# Side-chain changes in a minibinder against an SRPBCC family protein

The target is an SRPBCC family protein from Roseobacteraceae.

Target sequence: MTIIAKVSATAISLLSATTAWAADYKVKRSLELQSSPTRAWHTIGDFCDIDDWHPKVSGCSLKVMDGSLVRVLTLEGGDEVTQKRIAQEAGLSYTYKTVRSSSPVENHTATLSVEPLGKPLIEWSANFSSDDPAMEQVIVDEIEAGLAAIDLLLAASGSR

Starting binder sequence: SREAVKASLSSDELRRVFPLLVIKHRKAQAKSGITDAAEFMAAFRERNRLLLGMFSPEERRAVLDYLREEFEAEQRRRAQ

Computed backbone of the complex, before any changes:
């Protein structure tokens, strides 16, 4: 460090102390099913079904890019998120990655699945990194909001 | 009002379902070109008949009346 940089050593300390490191996060939440896994997957399993069940998604459109199914979500507030489906197990799960987003999130991959045996449940998990520590709770809140809405939709389907 | 309708509901489950219907109503209006309240509400009732079926007839009427009023208010706002 030059003497000028040493004169601003407080500024170097501030830069060092304020340097945010990206952290890796794994989040997972589940919903115990009161209905059959097949009925549950029929409700949530199409790639744009999220527009019907997730309260924070206001729109969804599909396209194909490089032979892969892609969804473009419009969120409440007008932001768009583009996600590519990278894997699926028919009737059971799909896995996707976010390829375009305004959020400060990198390497975001997620899986939505039904677990049919034992204690049947829906599981929604995500892996991502971010230098914004608030993003873990934001992602958790989005997952929990979606699962809570699915719970109500499945309850309505099983009544009357 | 929204709070009055919510307070009138008979169970905690219905108090969770009502906000979901409000969200679905807002989303449907944003996507729809329908400007006639009766036409819009008929389509909304049919699309959401399972959720609406969880309410008693009296509760359902209160919910639907509130949602129709919200639609009409939004249409007036868009016309300005």
């Amino acid at each position: 460090m030059t003497i000028i940089a040493k004169v601003s050593a407080t500024a170097i300390s501030l830069l060092s102390a304020t340097t945010a490191w990206a952290a890796d996060y794994k989040v997972k939440r589940s919903l115990e099913l009161q209905s059959s896994p097949t009925r549950a997957w029929h409700t949530i399993g199409d790639f744009c079904d999220i527009d019907d069940w997730h309260p924070k998604v206001s729109g969804c459109s599909l396209k194909v890019m490089d032979g892969s199914l892609v969804r473009v979500l419009t969120l409440e507030g007008g932001d768009e998120v583009t996600q590519k489906r990278i894997a699926q197990e028919a009737g059971l799960s799909y896995t996707y990655k976010t390829v375009r987003s305004s959020s400060p999130v990198e390497n975001h991959t997620a899986t939505l699945s039904v677990e049919p045996l034992g204690k049947p449940l829906i599981e929604w998990s995500a892996n991502f990194s971010s230098d914004d520590p608030a993003m873990e709770q934001v992602i958790v809140d989005e997952i929990e909001a979606g699962l809570a809405a699915i719970d109500l939709l499945l309850a309505a389907s099983g009544s009357r | 009002s929204r709070e009055a309708v919510k307070a009138s509901l008979s169970s905690d489950e219905l108090r969770r379902v009502f906000p979901l219907l409000v969200i679905k109503h807002r989303k449907a209006q944003a996507k729809s070109g329908i400007t006639d309240a009766a036409e819009f509400m008929a389509a909304f009732r049919e699309r959401n008949r399972l959720l609406l079926g969880m309410f008693s007839p009296e509760e359902r009427r209160a919910v639907l009346d509130y949602l129709r009023e919200e639609f009409e208010a939004e249409q007036r706002r868009r016309a300005q």

All structures and binding effects described here are computed predictions, not measurements.

## Mutant 1: R16->N

Binder residue R16, in helix 2, rests against target L152. Our calculations indicate that changing it to asparagine disfavors complex formation. The mutant cannot be placed reliably on the target, so its contacts are unknown. Asparagine may be too short to cover the leucine as arginine's long stem does.

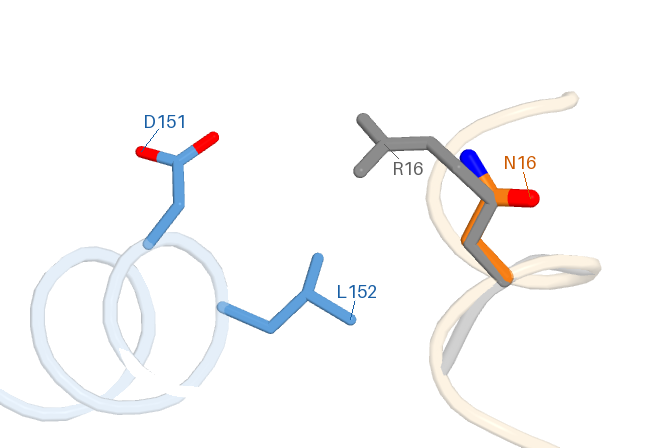
R16->N overlaid on the parent's pose, with the old side chain gray, the new one orange, and target D151 and L152 blue. In every panel, a dashed line is a polar contact in that particular model; the text counts only contacts that most of the models share.

## Mutant 2: K27->R

In binder helix 2, K27 hydrogen-bonds to the backbone of target D51, H54 and V57. Predicted affinity with arginine here turns out lower, and no dependable binding geometry emerges. Since the charge is preserved, shape probably matters: lysine's compact amino group may fit among the backbone carbonyls better than arginine's broad, flat tip.

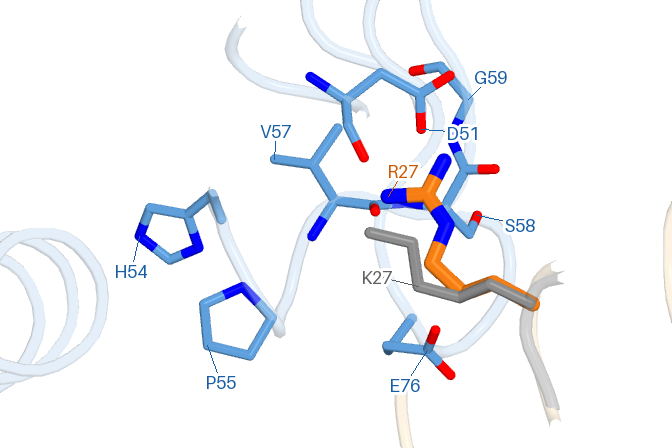
K27->R overlaid on the parent's pose, near target D51, H54, P55 and V57.

## Mutant 3: P19->L and L50->D

Binder P19, in helix 2, has no lasting contact with the target, while L50, in helix 3, lies against target A156 and S157. Relative to the parent sequence, still the starting design, the paired changes seem to favor complex formation in the model. Both are carried forward.

L19 also lacks a steady partner, and D50 touches A156 and forms a salt bridge with target R160. The bridge could help, as could relieving a helix of proline, which cannot donate a backbone hydrogen bond. This mutant cannot separate the two effects.

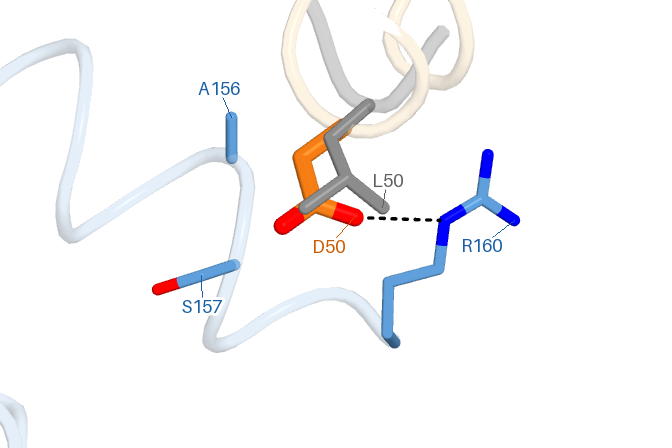
L50->D with target A156, S157 and R160.

## Mutant 4: K24->F

K24, in binder helix 2, donates a hydrogen bond to the backbone of target D52. With phenylalanine in its place, the modelled interface is plausibly far more stable, and F24 joins the parent sequence.

The ring settles against target W53 and L153, and binder L20 gains contact with target A149. Burying a ring against these nonpolar side chains probably repays much more than the lost hydrogen bond, for which water competes.

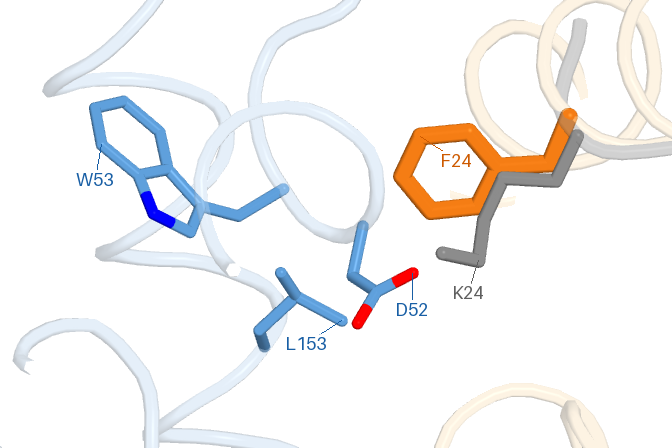
K24->F with target D52, W53 and L153.

## Mutant 5: R47->E

In the parent sequence, R47 of helix 3 forms a salt bridge with target D52. Our calculations indicate that glutamate here strongly disfavors complex formation. The mutant's placement is uncertain, but charge reversal is a likely cause, since it would set one carboxylate against another.

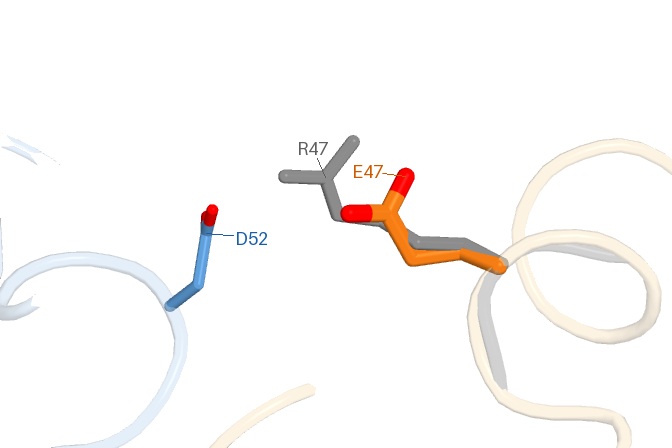
R47->E overlaid on the parent's pose, with target D52.

## Mutant 6: R16->F

Binder R16 only grazes target L152 in the current parent sequence. Computed affinity following the change to phenylalanine turns out much lower, with no trustworthy structure of the complex. A nearby leucine is evidently no guarantee that a ring will fit. Taken with R16->N, this suggests a preference for a long, flexible or positively charged side chain.

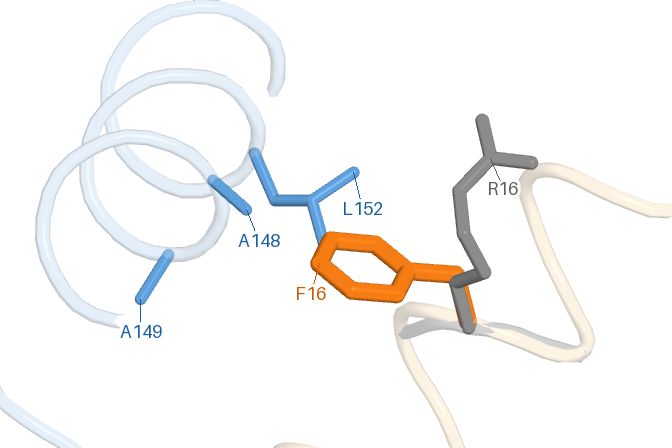
R16->F overlaid on the parent's pose, with target A148, A149 and L152.

## Mutant 7: D50->Y

Binder D50 touches target A156 and S157 and pairs with target R160. Relative to the parent sequence, tyrosine is predicted to disfavor complex formation. Y50 still meets A156 and S157 but makes no salt bridge, and the bulky ring apparently offers too little in return on these small residues.

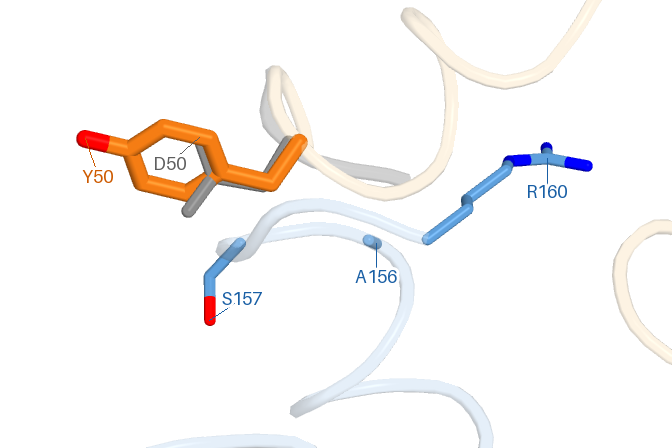
D50->Y with target A156, S157 and R160.

## Mutant 8: F24->I and L51->S

Binder F24 contacts target W53 and L153, and L51, in binder helix 3, contacts target L153 and A156. After the changes to isoleucine and serine, the modelled interface is plausibly far less stable, and its geometry is unresolved. Both changes remove nonpolar surface around L153, so either or both could be responsible.

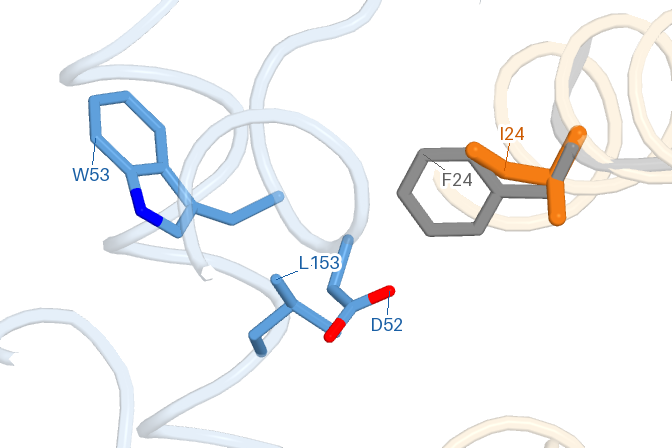
F24->I overlaid on the parent's pose, with target D52, W53 and L153.

## Mutant 9: L51->I

Here binder L51, which sits against target L153 and A156, changes alone to its isomer. Our calculations indicate that isoleucine strongly disfavors complex formation, and they yield no reliable contacts. Size and hydrophobicity hardly differ, which points to shape: isoleucine branches next to the backbone and may fit poorly where leucine reaches outward.

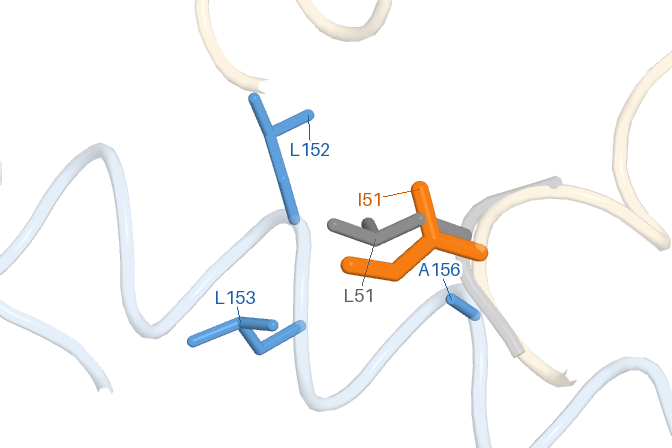
L51->I overlaid on the parent's pose, with target L152, L153 and A156.

## Mutant 10: D50->L

Binder D50, which touches target A156 and S157 and bridges to R160, returns to leucine. Predicted affinity following this change turns out higher, so L50 enters the parent sequence.

Leucine keeps the contacts with A156 and S157, while binder E13, in helix 2, takes up the salt bridge with R160. The binder thus appears to gain nonpolar packing while keeping a charge pair. By inference, P19->L probably supplies the benefit in mutant 3, although position 24 differs between the two comparisons.

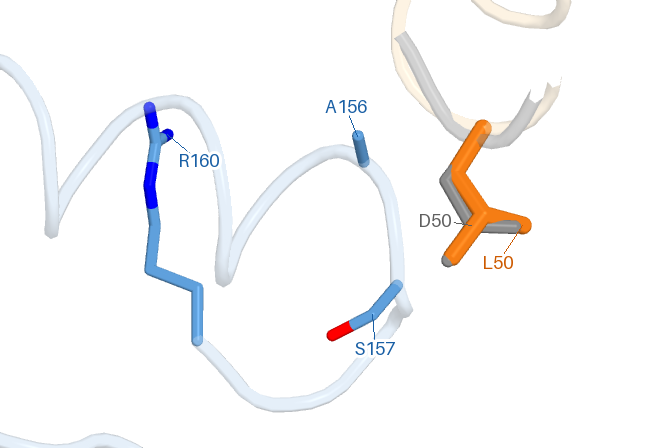
D50->L with target A156, S157 and R160.

## Mutant 11: I23->F

I23, in binder helix 2, leans on P55 in a target loop. Relative to the parent sequence, phenylalanine seems to disfavor complex formation strongly in the model, leaving no well-defined complex. Aromatic rings often stack well on proline, but this one may be too large for the space beside the loop.

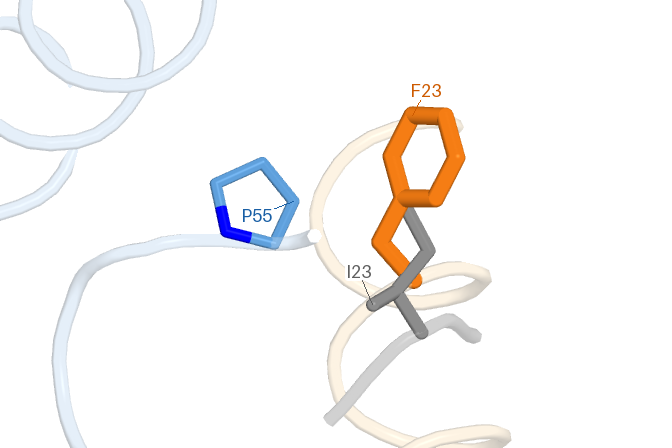
I23->F with target P55.

## Mutant 12: L20->M

Binder L20, in helix 2, nestles against A149 and L152 on a target helix. With methionine there, the computed interface is plausibly much less stable. The new contacts cannot be assigned with confidence. Leucine's forked end may fill this spot better than a longer, more flexible chain, which also costs more entropy to hold still.

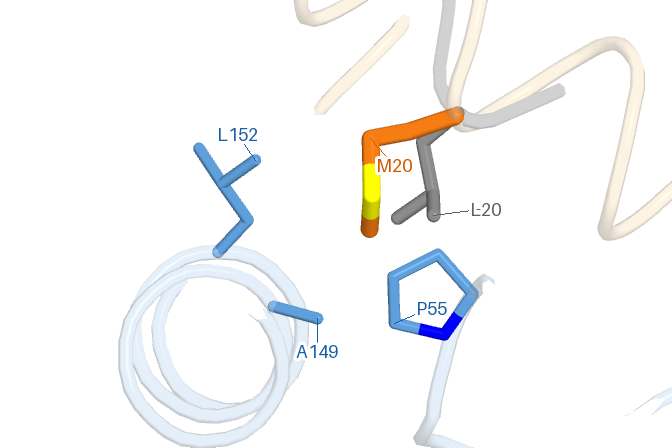
L20->M with target P55, A149 and L152.

## Mutant 13: L20->V and R47->V

Valine replaces both binder L20, which contacts target A149 and L152, and binder R47, the partner of target D52. Predicted affinity turns out far lower, and the binder finds no convincing placement. Shorter reach at position 20, loss of the salt bridge and valine's modest helix propensity could all contribute, but their shares cannot be separated.

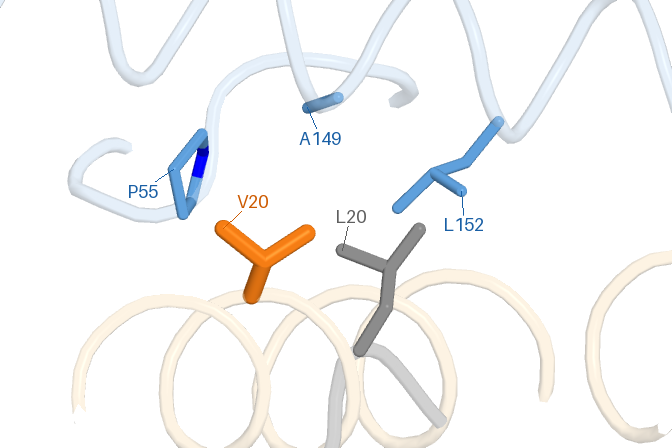
L20->V with target P55, A149 and L152.

## Mutant 14: K27->L

Leucine takes the place of binder K27, the hydrogen-bond donor to the backbone of target D51, H54 and V57. Relative to the parent sequence, this change is predicted to disfavor complex formation strongly. No bound arrangement is dependable, but leucine's side chain cannot donate hydrogen bonds. Together with K27->R, this suggests that the site needs a donor of lysine's shape.

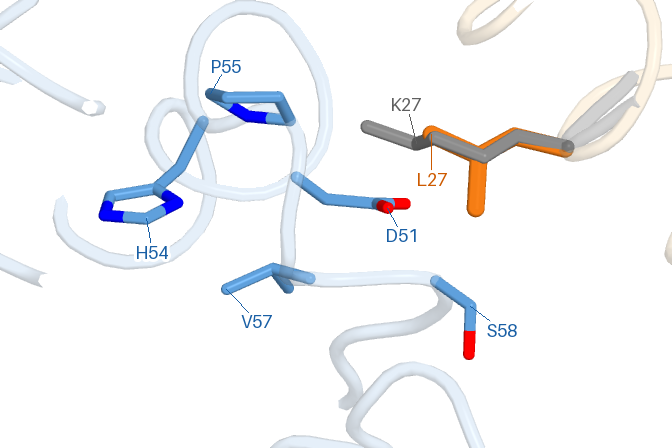
K27->L overlaid on the parent's pose, near target D51, H54 and V57.

## Mutant 15: L50->A and L51->Y

These neighboring binder leucines both touch target A156, with L50 also reaching S157 and L51 reaching L153. After the changes to alanine and tyrosine, the modelled interface is plausibly far less stable, and its contacts are uncertain. Alanine may leave a gap and tyrosine may crowd the target helix, though neither change is tested alone.

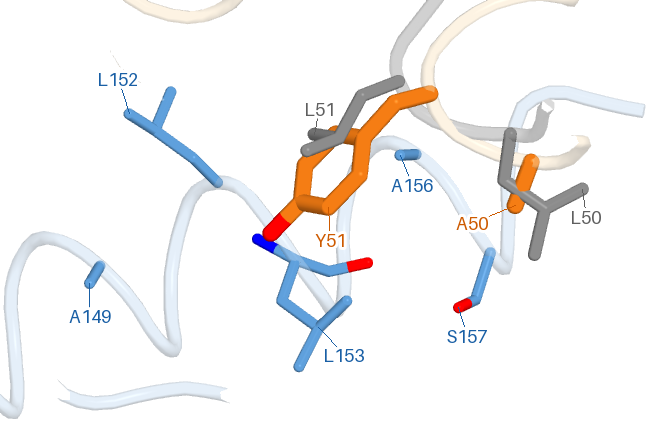
L50->A and L51->Y with target L152, L153, A156 and S157.

## Mutant 16: R16->K and I23->W

In the parent sequence, R16 lies against target L152 and I23 against target P55. Our calculations indicate that introducing lysine and tryptophan together strongly disfavors complex formation.

K16 only brushes L152, whereas W23 hydrogen-bonds to the backbone of P55 and contacts target P55, K56 and E76. These contacts do not explain so large a loss, and either change could be at fault. A side chain that touches more of the target need not make a better design.

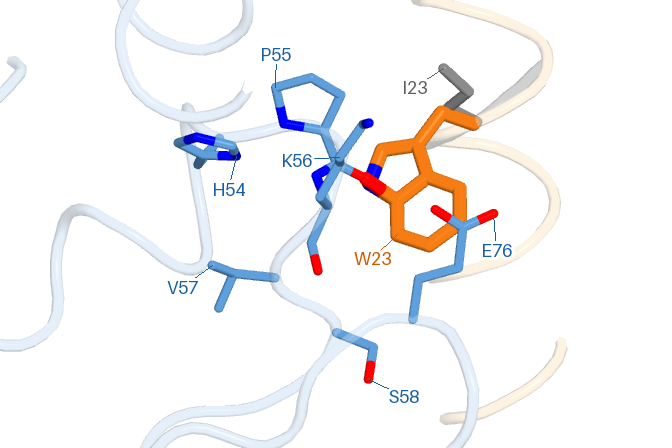
I23->W with target P55, K56, E76 and nearby residues.

## Mutant 17: L50->M

Binder L50 covers target A156 and S157. Computed affinity following the change to methionine turns out lower. M50 retains only A156, and the salt bridge between binder E13 and target R160 disappears. Leucine's shape may seat this end of the target helix in a way that also permits the charge pair.

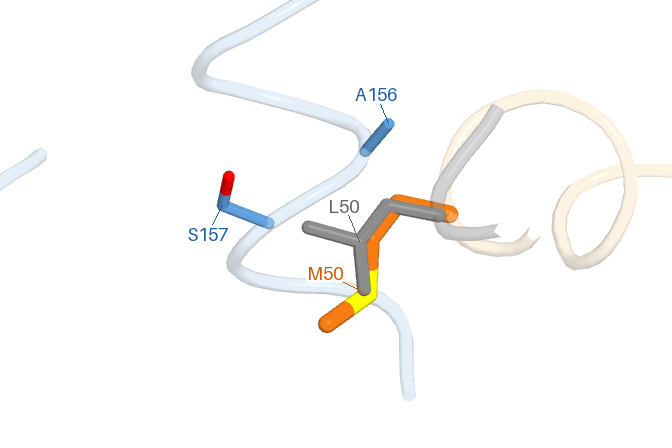
L50->M with target A156 and S157.

## Mutant 18: F24->S

The ring of binder F24 rests on target W53. With serine substituted, the predicted interface is plausibly far less stable, and the binder's position becomes uncertain. A small polar group presumably cannot cover the tryptophan, consistent with phenylalanine's advantage over lysine here.

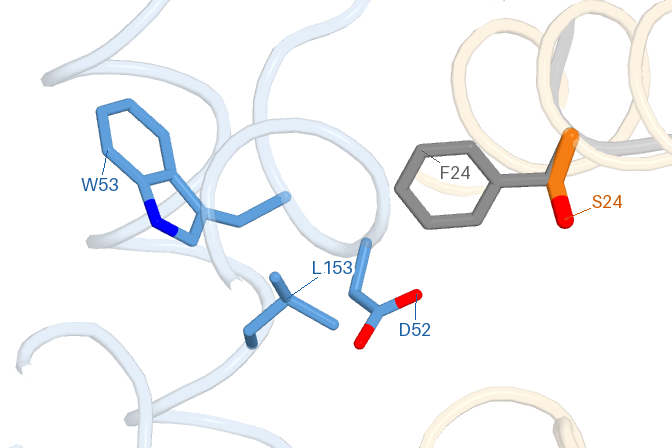
F24->S overlaid on the parent's pose, with target D52, W53 and L153.

## The resulting design

The best design overall is mutant 10, which differs from the start by P19->L and K24->F. It is predicted to bind far better than the starting design, and its interface is modelled with confidence.

Final binder sequence: SREAVKASLSSDELRRVFLLLVIFHRKAQAKSGITDAAEFMAAFRERNRLLLGMFSPEERRAVLDYLREEFEAEQRRRAQ

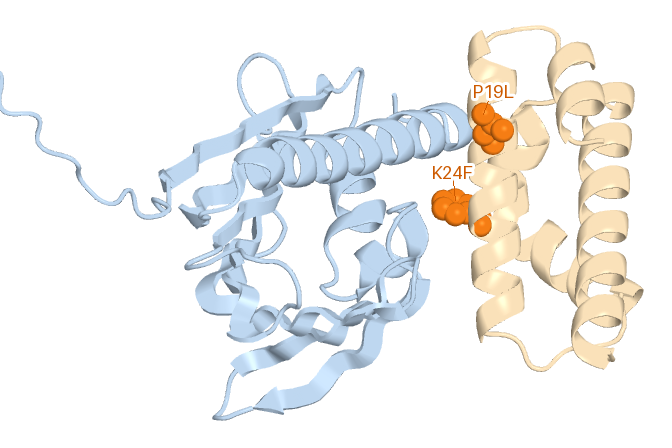
The whole final complex, with the target pale blue, the binder pale orange, and the side chains from P19->L and K24->F as orange spheres.

## What this target wants from a binder

The predictions favor a closely fitted nonpolar surface on binder helices 2 and 3. It includes phenylalanine at 24 against target W53, isoleucine at 23 against target P55, and leucines at 20, 50 and 51 along the target helix from A149 to S157. Binder R16 and V17 add contact with target L152, and binder M54 with target A156. At position 19, which makes no steady contact, leucine is probably preferable to proline.

Among polar contacts, the predictions favor lysine at 27 for the backbone of target D51, H54 and V57, and arginine at 47 opposite target D52. Binder E13, R26 and K31 form modelled salt bridges with target R160, E76 and D51, respectively, although these positions, like 17 and 54, are not varied.

The predictions argue against a negative charge at 47, a small polar residue at 24, phenylalanine at 16 or 23, and tyrosine at 50. Even conservative changes such as L20->M, K27->R, L50->M and L51->I lower predicted affinity, so this target appears to select for side-chain shape as well as chemical class.